# Reading an antibody interface on ferrous iron transport protein A

A phenylalanine juts from a helix of bacterial ferrous iron transport protein A, offering an aromatic surface between acidic residues and beside a set of β-strands. This is the site approached by the binder, an antibody Fv. The structures and binding effects described here are all computed, and none is measured.

Target: MRNLTHGKLNTEYIIKAVETNDKELKEFLFTLGCYEGETVTIISILAENYVIAVKDARYSIDKDLAEVISI

Starting Fv: VH: EVQLVESGGGLVQPGGSLRLSCAASGFSIRIMPIHWVRQAPGKGLEWVASILPRRKSTSYADSVKGRFTISADTSKNTAYLQMNSLRAEDTAVYYCARSDYRAVDYHHGNFLVYWGQGTLVTVSS VL: DIQMTQSPSSLSASVGDRVTITCRASQSISDYLAWYQQKPGKAPKLLIYSADYLQSGVPSRFSGSRSGTDFTLTISSLQPEDFATYYCQQYYSSSLTFGQGTKVEIK

In silico complex, binder last:
């Protein structure tokens, strides 16, 4: 598994890293709880949108954001 | 603290043009969806346009397609609404608003969490 | 576009009353519905998202529900600060649409 887009539905993964040079994007993902050591679960996927559960909240992120989350 | 401040409203003749600005602070407009919503005097809310600059994604209400253009200058953290071929029915207070990524499903959560205080556009002879 | 039909267009109520406002979607929108409160001269304020999730800081007397394409905003015991206009909004499609609004007035 390289990133979140390779993950299975309803499976809990531990985030290994947020792999991007885009500082603003990395800081934004951090505010959601998407950082090294935190768990993330994919709830649903449709048309390249990923509904994820992290830190007791759910977010709809696009594929580009999911691709930077290494698992 | 998230803040949105609209500016650029004023009086304009029918057929004229006007550009509205939405200055954002406390977040990056490149990453967060931004929306324009208008309200004619004494009337309800009407969505106008949306942008997500990171994805170069825009959408428009049918009533403004071909006349209005939403854009963003991420270096200034500011969104814009260019309004051309203005009509009397475009008279309204124009709000900019931000949604976020909260959702319980596979769609973007385009419910509007943060709002500016609005800028008045009057289209009159 | 998805049409949102709101009813009633206005109502008169007293402090302490239970108030119910409805919104019907012209097609299935799942739970992708929000409710807003707006006071004169002010921007709208988000009350409820995803049909029945209460936004942070909103009093618990506000609640939302869904039955098929029918959505309801309920104020269990109306307070003086609740006299305002209320709007529903669907976000199922990228073309967002609002209901026409419901004005809640003092009886």
């Amino acid at each position: 598994m390289r990133n979140l887009t390779h993950g299975k539905l309803n499976t809990e993964y531990i985030i290994k890293a947020v792999e991007t040079n885009d500082k603003e994007l990395k800081e934004f993902l951090f505010t959601l709880g998407c950082y090294e050591g935190e768990t993330v679960t994919i709830i649903s996927i449709l048309a390249e949108n990923y509904v994820i559960a992290v830190k007791d909240a759910r977010y709809s992120i696009d594929k580009d954001l999911a691709e930077v989350i290494s698992i | 603290e998230v803040q949105l401040v609209e500016s650029g409203g004023g009086l304009v003749q029918p057929g004229g043009s006007l550009r509205l600005s939405c200055a954002a602070s406390g977040f990056s407009i490149r990453i967060m969806p931004i929306h324009w919503v208008r309200q004619a005097p004494g009337k309800g809310l009407e969505w106008v346009a949306s942008i997500l600059p990171r994805r170069k994604s825009t959408s428009y209400a049918d009533s403004v397609k071909g006349r209005f253009t939403i854009s963003a200058d991420t270096s200034k953290n500011t969104a814009y609404l260019q309004m051309n071929s203005l009509r009397a029915e475009d008279t309204a207070v124009y709000y900019c608003a931000r949604s976020d990524y909260r959702a319980v499903d596979y769609h973007h959560g385009n419910f509007l969490v943060y709002w500016g205080q609005g800028t008045l556009v009057t289209v009159s002879s | 576009d998805i049409q949102m039909t709101q009813s009633p267009s206005s109502l008169s109520a007293s402090v302490g009353d239970r108030v119910t406002i409805t919104c019907r979607a012209s097609q299935s929108i799942s739970d992708y519905l929000a409710w807003y409160q707006q006071k004169p001269g002010k921007a709208p304020k988000l009350l409820i998202y995803s049909a029945d999730y209460l936004q942070s800081g909103v009093p618990s007397r506000f609640s939302g529900s869904r039955s098929g394409t029918d959505f309801t905003l309920t104020i269990s015991s109306l307070q003086p600060e609740d006299f305002a206009t209320y709007y529903c909004q669907q976000y199922y499609s990228s073309s967002l649409t609002f209901g026409q609004g419901t004005k809640v007035e003092i009886k």

Numbering is sequential along each chain and follows no antibody scheme. Initially, heavy-chain I31, M32 and Y101 surround that phenylalanine, target F28. Heavy-chain R30 forms salt bridges with target D22 and E24, while heavy-chain R54 and R55 pair with target D62. CDR-H3 makes backbone hydrogen bonds with the target strand carrying R58 and S60.

Each mutant is compared with the baseline, the best design so far.

## 1. Heavy-chain I31→F and A103→T

What would you expect I31→F with A103→T to do to binding strength? Probably nothing, the prediction says, so the baseline stays.

In CDR-H1, F31 covers target E24, L25 and F28 just as isoleucine does. In CDR-H3, T103 keeps the backbone hydrogen bond to target R58 and trades contact with S60 for V51. Heavy-chain H108 gains a hydrogen bond to target N49 while heavy-chain S28 loses one to E24, so gains and losses may cancel.

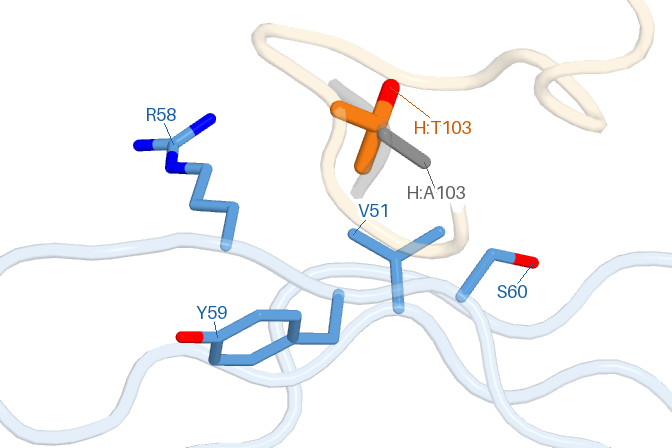
Heavy-chain A103→T beside target V51, R58, Y59 and S60, with the old side chain gray, the new one orange and the target blue. Throughout, dashed lines are the polar contacts of just the one model drawn; the discussion ignores those that don't recur across predictions.

## 2. Heavy-chain I31→F, R55→K and L112→F

Is there any binding benefit from I31→F, R55→K and L112→F? Yes, a predicted benefit, and this mutant becomes the baseline.

F31 again lies against target E24, L25 and F28, where a ring may fill the space better. In CDR-H2, K55 preserves the salt bridge to target D62. Position 112 in CDR-H3 has no stable target contact either way. Heavy-chain Y101 actually loses its backbone bond to target S60, so the contacts do not readily explain the gain.

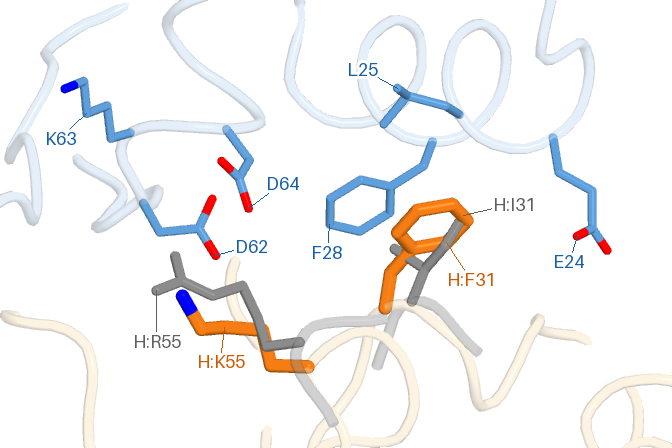
Heavy-chain I31→F and R55→K with target E24, L25, F28, D62, K63 and D64.

## 3. Heavy-chain S28→H, R30→N and M32→K

Do S28→H, R30→N and M32→K compromise recognition of the target? Yes, predicted recognition suffers severely.

The mutant cannot be placed reliably on the target. In the baseline, S28 only grazes target E24 and M32 has no lasting contact, but R30 bridges target D22 and E24. Neutral asparagine cannot replace that charge, a plausible cause, though lysine near hydrophobic target F28 could also hurt.

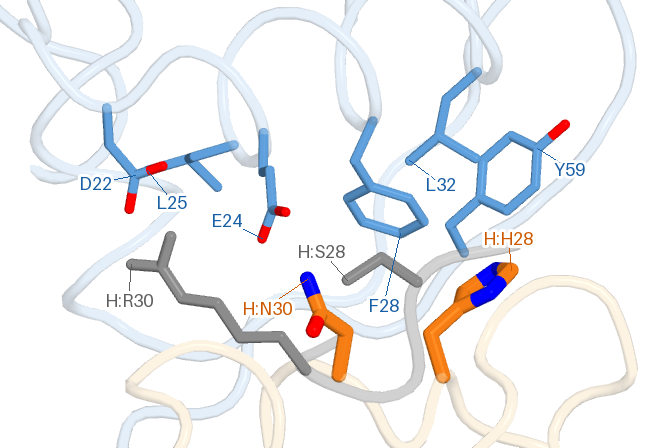
Heavy-chain R30→N and S28→H near target D22, E24, L25, F28, L32 and Y59.

## 4. Heavy-chain D105→Q and Y106→F

Imagine the baseline with only D105→Q and Y106→F changed. How would affinity compare? Predicted affinity is roughly unchanged, and neither mutation is kept.

Q105 brushes target V51, where aspartate has no steady partner. F106 exchanges tyrosine's marginal contact with target R58 for packing against S44 and L46. Heavy-chain M32 and Y101 also regain contacts, yet these additions bring no clear advantage.

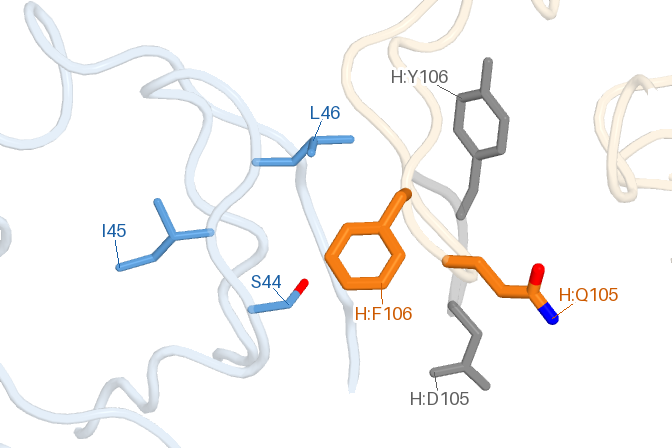
Heavy-chain Y106→F and D105→Q near target S44, I45 and L46, with the old binder superimposed on the new pose.

## 5. Heavy-chain F31→V, M32→Y and H107→I

How would you expect F31→V, M32→Y and H107→I to affect binding? They are predicted to weaken it.

V31 retains target F28 but no longer reaches E24 or L25. Y32 adds contact with target F28, and I107 skims target S60, where histidine has no stable contact. Heavy-chain K55 gains a salt bridge to target D64. The smaller side chain at 31 may cost more than these additions repay.

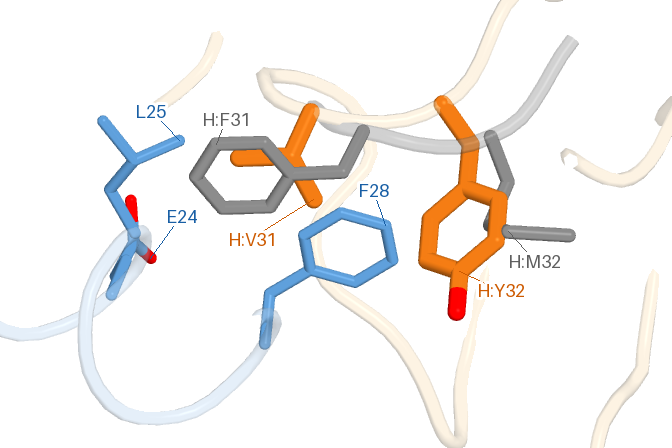
Heavy-chain F31→V and M32→Y beside target E24, L25 and F28.

## 6. Heavy-chain R102→K and H108→P

Does binding gain anything from R102→K and H108→P? No benefit and no harm are predicted, so the baseline stands.

K102 rests against target Y59 as arginine does, suggesting that either long, positive side chain suits this ring. P108 makes only glancing contact with target S60, replacing a histidine with no firm partner.

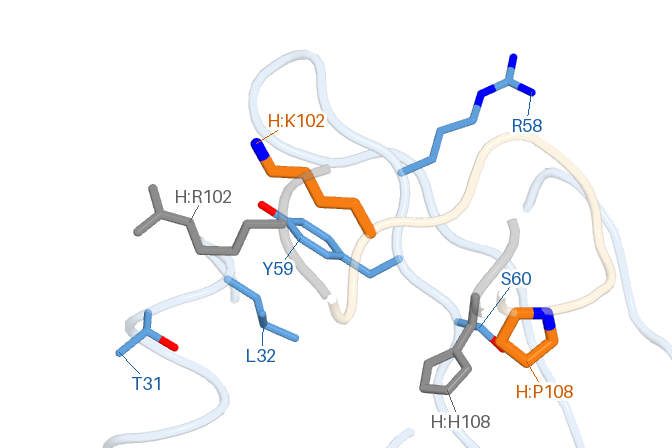
Heavy-chain R102→K and H108→P near target T31, L32, R58, Y59 and S60.

## 7. Heavy-chain F31→L and A103→R

Is recognition impaired by F31→L and A103→R? Yes, it is predicted to be poorer.

No dependable pose emerges. Leucine removes the ring that covers target E24, L25 and F28. Arginine replaces a small alanine at the edge of target R58, so crowding or charge repulsion is possible. Either mutation could be responsible.

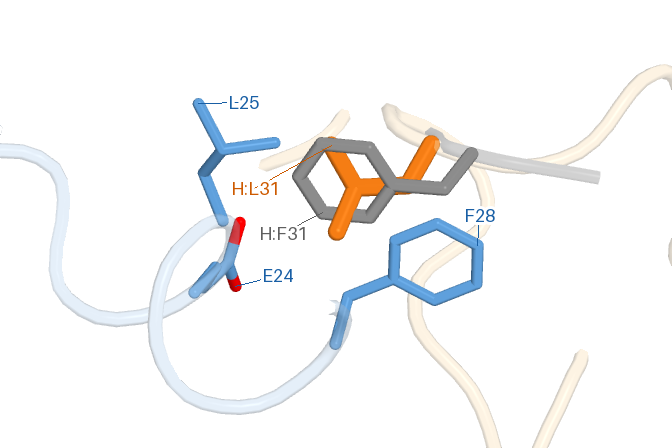
Heavy-chain F31→L beside target E24, L25 and F28.

## 8. Heavy-chain S28→A, F31→L and R102→D

Suppose the baseline acquires S28→A, F31→L and R102→D. Where would its affinity stand? It is predicted to be far lower.

The binding mode becomes uncertain. Alanine removes a hydroxyl only loosely associated with target E24, and leucine again replaces the ring at 31. Aspartate swaps the long, positive side chain against target Y59 for a short, negative one, probably a poor match for an aromatic face.

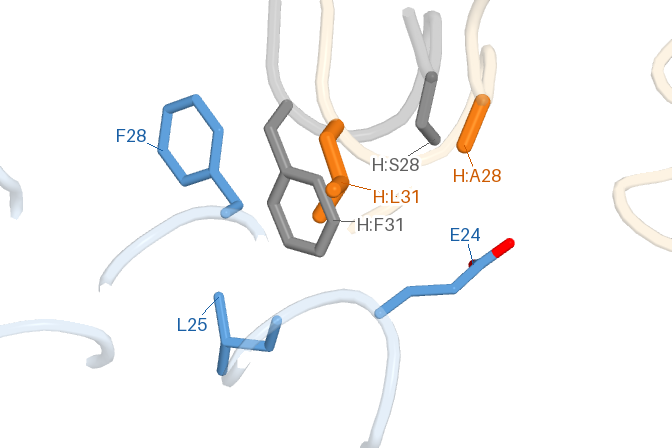
Heavy-chain F31→L and S28→A near target E24, L25 and F28.

## 9. Heavy-chain M32→Y and Y106→S

What should M32→Y and Y106→S do to binding strength? They probably strengthen it, by the prediction, and both enter the baseline.

Y32 meets target F28, which methionine does not steadily reach in the preceding baseline. S106 lightly touches target V51 and S60 instead of R58. Heavy-chain K55 adds a salt bridge to target D64, while heavy-chain Y101 regains its backbone bond to target S60 and contacts I61. Shrinking position 106 may let CDR-H3 settle closer, though neither mutation is tested alone.

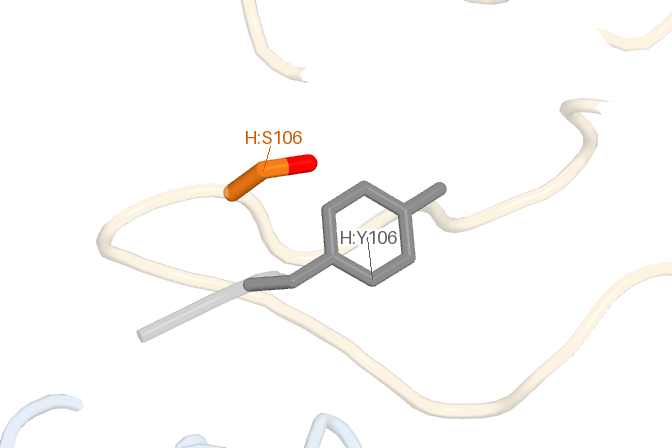
Heavy-chain Y106→S, with the old binder superimposed on the new pose and no target residue near enough to draw.

## 10. Heavy-chain F31→I, Y32→F and A103→V

Is there a binding advantage in F31→I, Y32→F and A103→V? None, as the set is a predicted liability.

I31 holds target L25 and F28 but loses E24, while F32 maintains contact with target F28. V103 keeps the backbone bond to target R58 and lies against R58 and Y59, giving up V51 and S60. Heavy-chain K55 loses target D64. Thinner coverage of the helix may contribute, although heavy-chain S28 regains its bond to target E24.

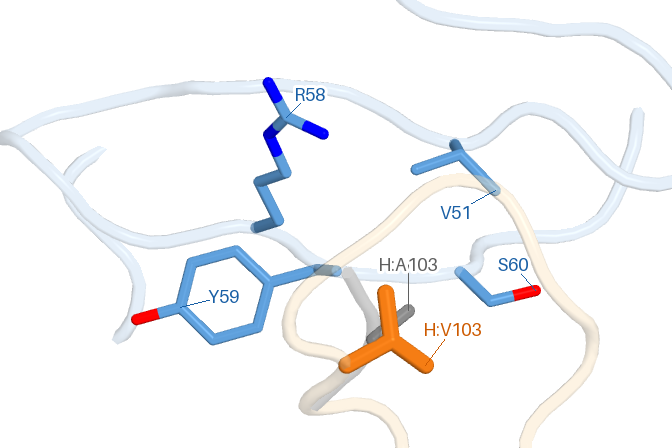
Heavy-chain A103→V beside target V51, R58, Y59 and S60.

## 11. Heavy-chain F31→V and H107→Y

Do F31→V and H107→Y undermine recognition? Yes, predicted recognition falls sharply.

In this baseline, H107 nestles among target S44, I45, L46, N49 and V51. It hydrogen-bonds to target S44 and the L46 backbone, and its own backbone bonds to S60. Y107 keeps only the packing against L46 and N49, probably because the larger ring cannot reproduce histidine's bonding geometry. V31 again reaches only target F28, and heavy-chain Y101 loses target Y59.

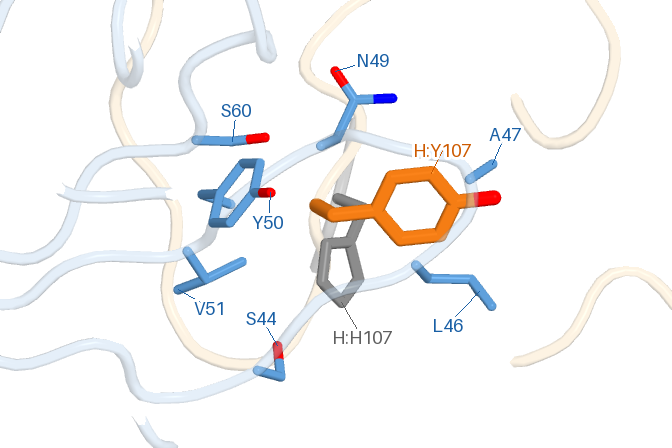
Heavy-chain H107→Y among target S44, L46, A47, N49, Y50, V51 and S60.

## 12. Heavy-chain K55→D and R102→K

Picture a mutant differing only by K55→D and R102→K. How does its affinity compare? Predicted affinity is much lower than the baseline's.

The complex has no trustworthy pose. K55 normally pairs with target D62 and D64, so aspartate would turn attraction into repulsion. That is the likelier cause, since K102 preserves contact with target Y59 and appears tolerated in mutant 6.

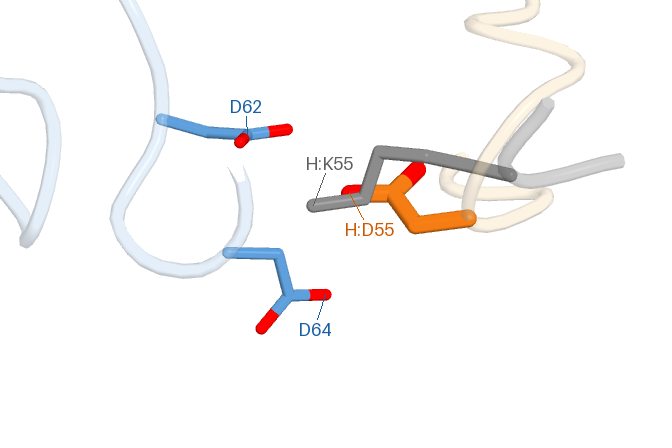
Heavy-chain K55→D beside target D62 and D64.

## 13. Heavy-chain R54→E and Y101→N

What effect would you expect from R54→E and Y101→N? They are predicted to weaken binding greatly.

Again the binder finds no reliable placement. Glutamate reverses the charge of R54, which pairs with target D62 and leans against L65. Asparagine is probably too small and polar to replace Y101 across target F28, Y59, I61 and L65. The two effects cannot be separated.

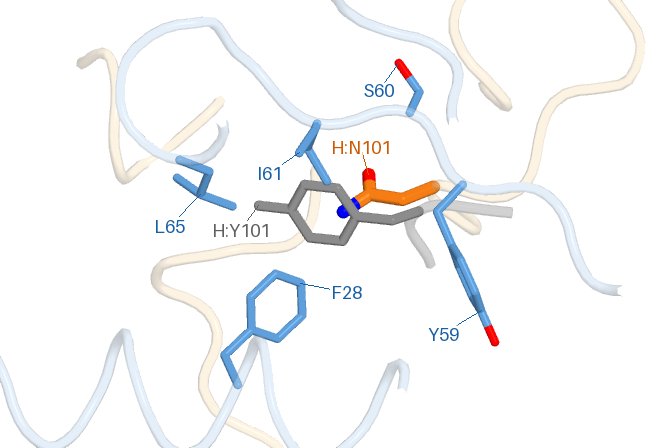
Heavy-chain Y101→N among target F28, Y59, S60, I61 and L65.

## 14. Heavy-chain P33→E and A103→V

Does binding profit from P33→E and A103→V? Yes, a gain is predicted, making this the new baseline.

V103 retains the backbone bond to target R58 and contact with Y59 and S60, trading V51 for packing against R58. Position 33 in CDR-H1 has no stable target contact before or after. Branched valine may suit the strand, but it also appears in the weaker mutant 10, and an indirect effect of replacing proline remains possible.

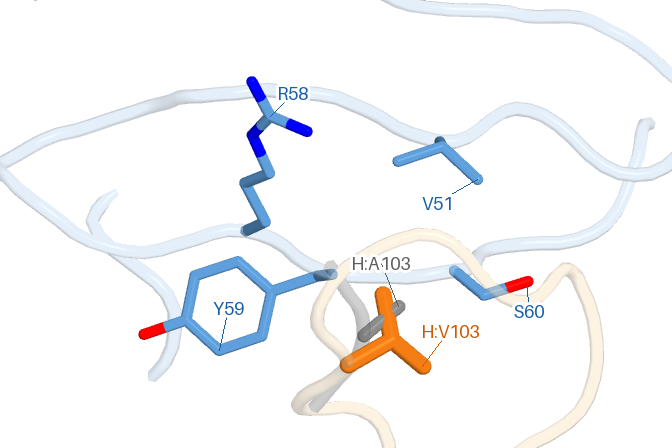
Heavy-chain A103→V with target V51, R58, Y59 and S60.

## 15. Heavy-chain V103→T and N110→R

Does recognition suffer from V103→T and N110→R? No, it is predicted to be about the same, and the baseline remains.

Threonine, similar in shape to valine, keeps the backbone bond and packing at target R58 and contact with Y59, but loses S60. Position 110 makes no lasting target contact either way. Heavy-chain V104 loses a hydrogen bond to target R58, and heavy-chain H107 loses its S44 bond and L46 packing, without evident cost.

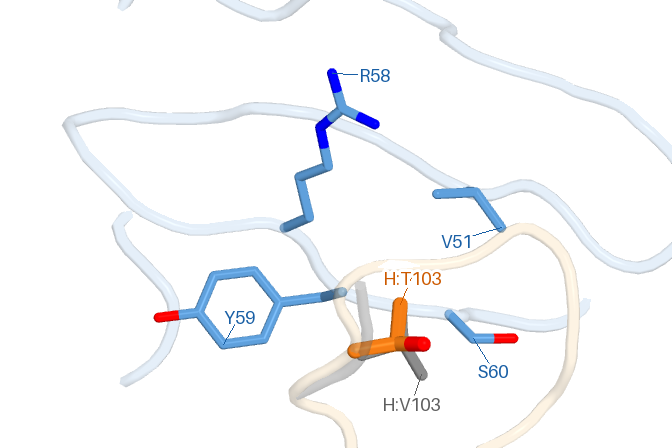
Heavy-chain V103→T beside target V51, R58, Y59 and S60.

## 16. Heavy-chain R102→K, V103→T and H108→P

Imagine adding R102→K, V103→T and H108→P to the baseline. How would affinity compare? It is predicted to be comparable, so none is adopted.

K102 stays against target Y59. T103 holds the backbone bond to target R58 but otherwise contacts only S60. P108 sits against target N49, which histidine merely grazes. Heavy-chain V104 and H107 lose the same contacts as in mutant 15, suggesting some slack in this loop.

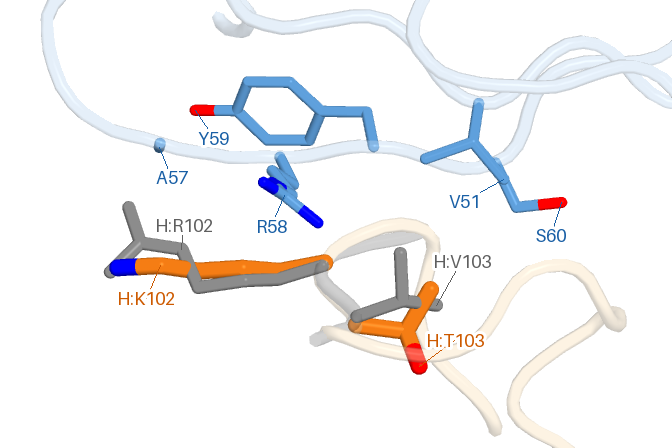
Heavy-chain V103→T and R102→K near target V51, A57, R58, Y59 and S60.

## 17. Heavy-chain F31→L and Y101→K

What are F31→L and Y101→K likely to do to binding? They weaken it greatly in the prediction.

L31 still touches target E24, L25 and F28. K101 keeps the backbone bond to target S60 but loses all of tyrosine's packing against F28, Y59, I61 and L65. Heavy-chain V103, V104 and H107 also shed contacts. The missing ring at 101 is the likelier culprit, since a charged chain poorly matches this hydrophobic patch.

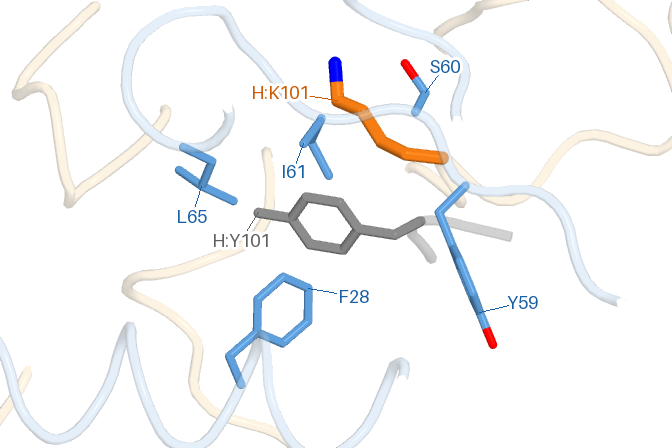
Heavy-chain Y101→K among target F28, Y59, S60, I61 and L65.

## 18. Heavy-chain I29→V and V103→T, light-chain D31→S

Is there any benefit from heavy-chain I29→V and V103→T with light-chain D31→S? Yes, binding is predicted to improve, and all three are kept.

T103 retains valine's contacts with target R58, Y59 and S60 and adds V51. Neither heavy-chain position 29 nor light-chain position 31 steadily touches the target, before or after. Since T103 also appears in the neutral mutants 15 and 16, its partners may help indirectly, but the contacts do not show how.

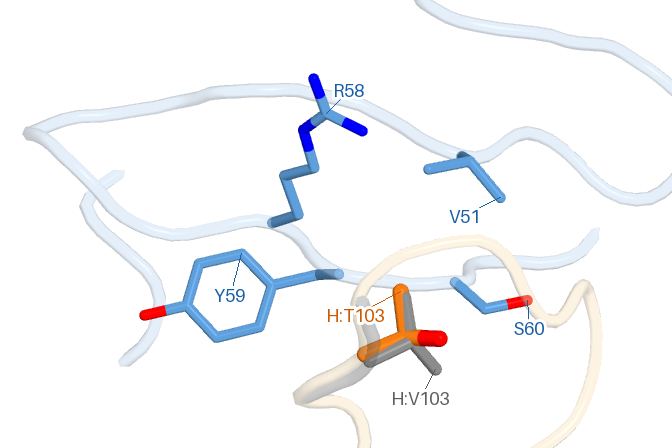
Heavy-chain V103→T against target V51, R58, Y59 and S60.

## The resulting design

Mutant 18 is the overall best, with a confidently modelled interface and far better predicted binding than the start. It carries heavy-chain I29→V, I31→F, M32→Y, P33→E, R55→K, A103→T, Y106→S and L112→F, plus light-chain D31→S.

Final Fv: VH: EVQLVESGGGLVQPGGSLRLSCAASGFSVRFYEIHWVRQAPGKGLEWVASILPRKKSTSYADSVKGRFTISADTSKNTAYLQMNSLRAEDTAVYYCARSDYRTVDSHHGNFFVYWGQGTLVTVSS VL: DIQMTQSPSSLSASVGDRVTITCRASQSISSYLAWYQQKPGKAPKLLIYSADYLQSGVPSRFSGSRSGTDFTLTISSLQPEDFATYYCQQYYSSSLTFGQGTKVEIK

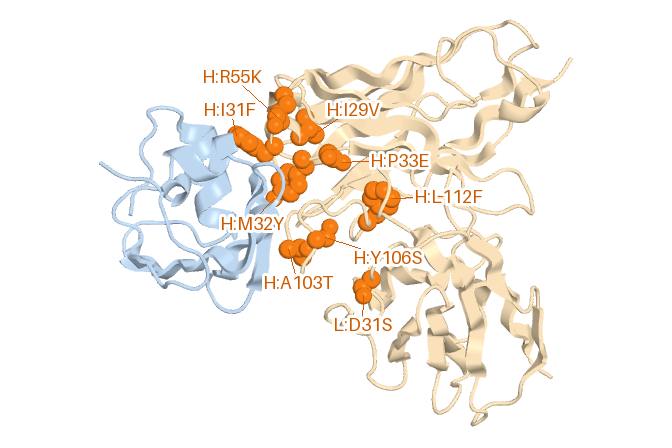
The final complex, with the target pale blue, the binder pale orange and side chains differing from the start as orange spheres.

## What this target wants

Because mutations come in groups, these preferences are inferences. The predictions favor aromatic side chains around target F28: heavy-chain F31, Y32 and especially Y101, which also covers target Y59, I61 and L65. They favor positive charge at heavy-chain 30, facing target D22 and E24, and at heavy-chain 54 and 55, facing target D62.

Along the strands, they favor arginine or lysine at heavy-chain 102 against target Y59, and compact threonine or valine at 103, with backbone bonds from 101 and 103 to target S60 and R58. Heavy-chain H107, next to a small residue at 106, supplies packing and hydrogen bonds around target S44 and L46.

The heavy-chain changes to avoid, according to the predictions, are acidic residues at 54, 55 or 102, loss of charge at 30, arginine at 103, tyrosine at 107, and loss of the aromatic ring at 31 or 101.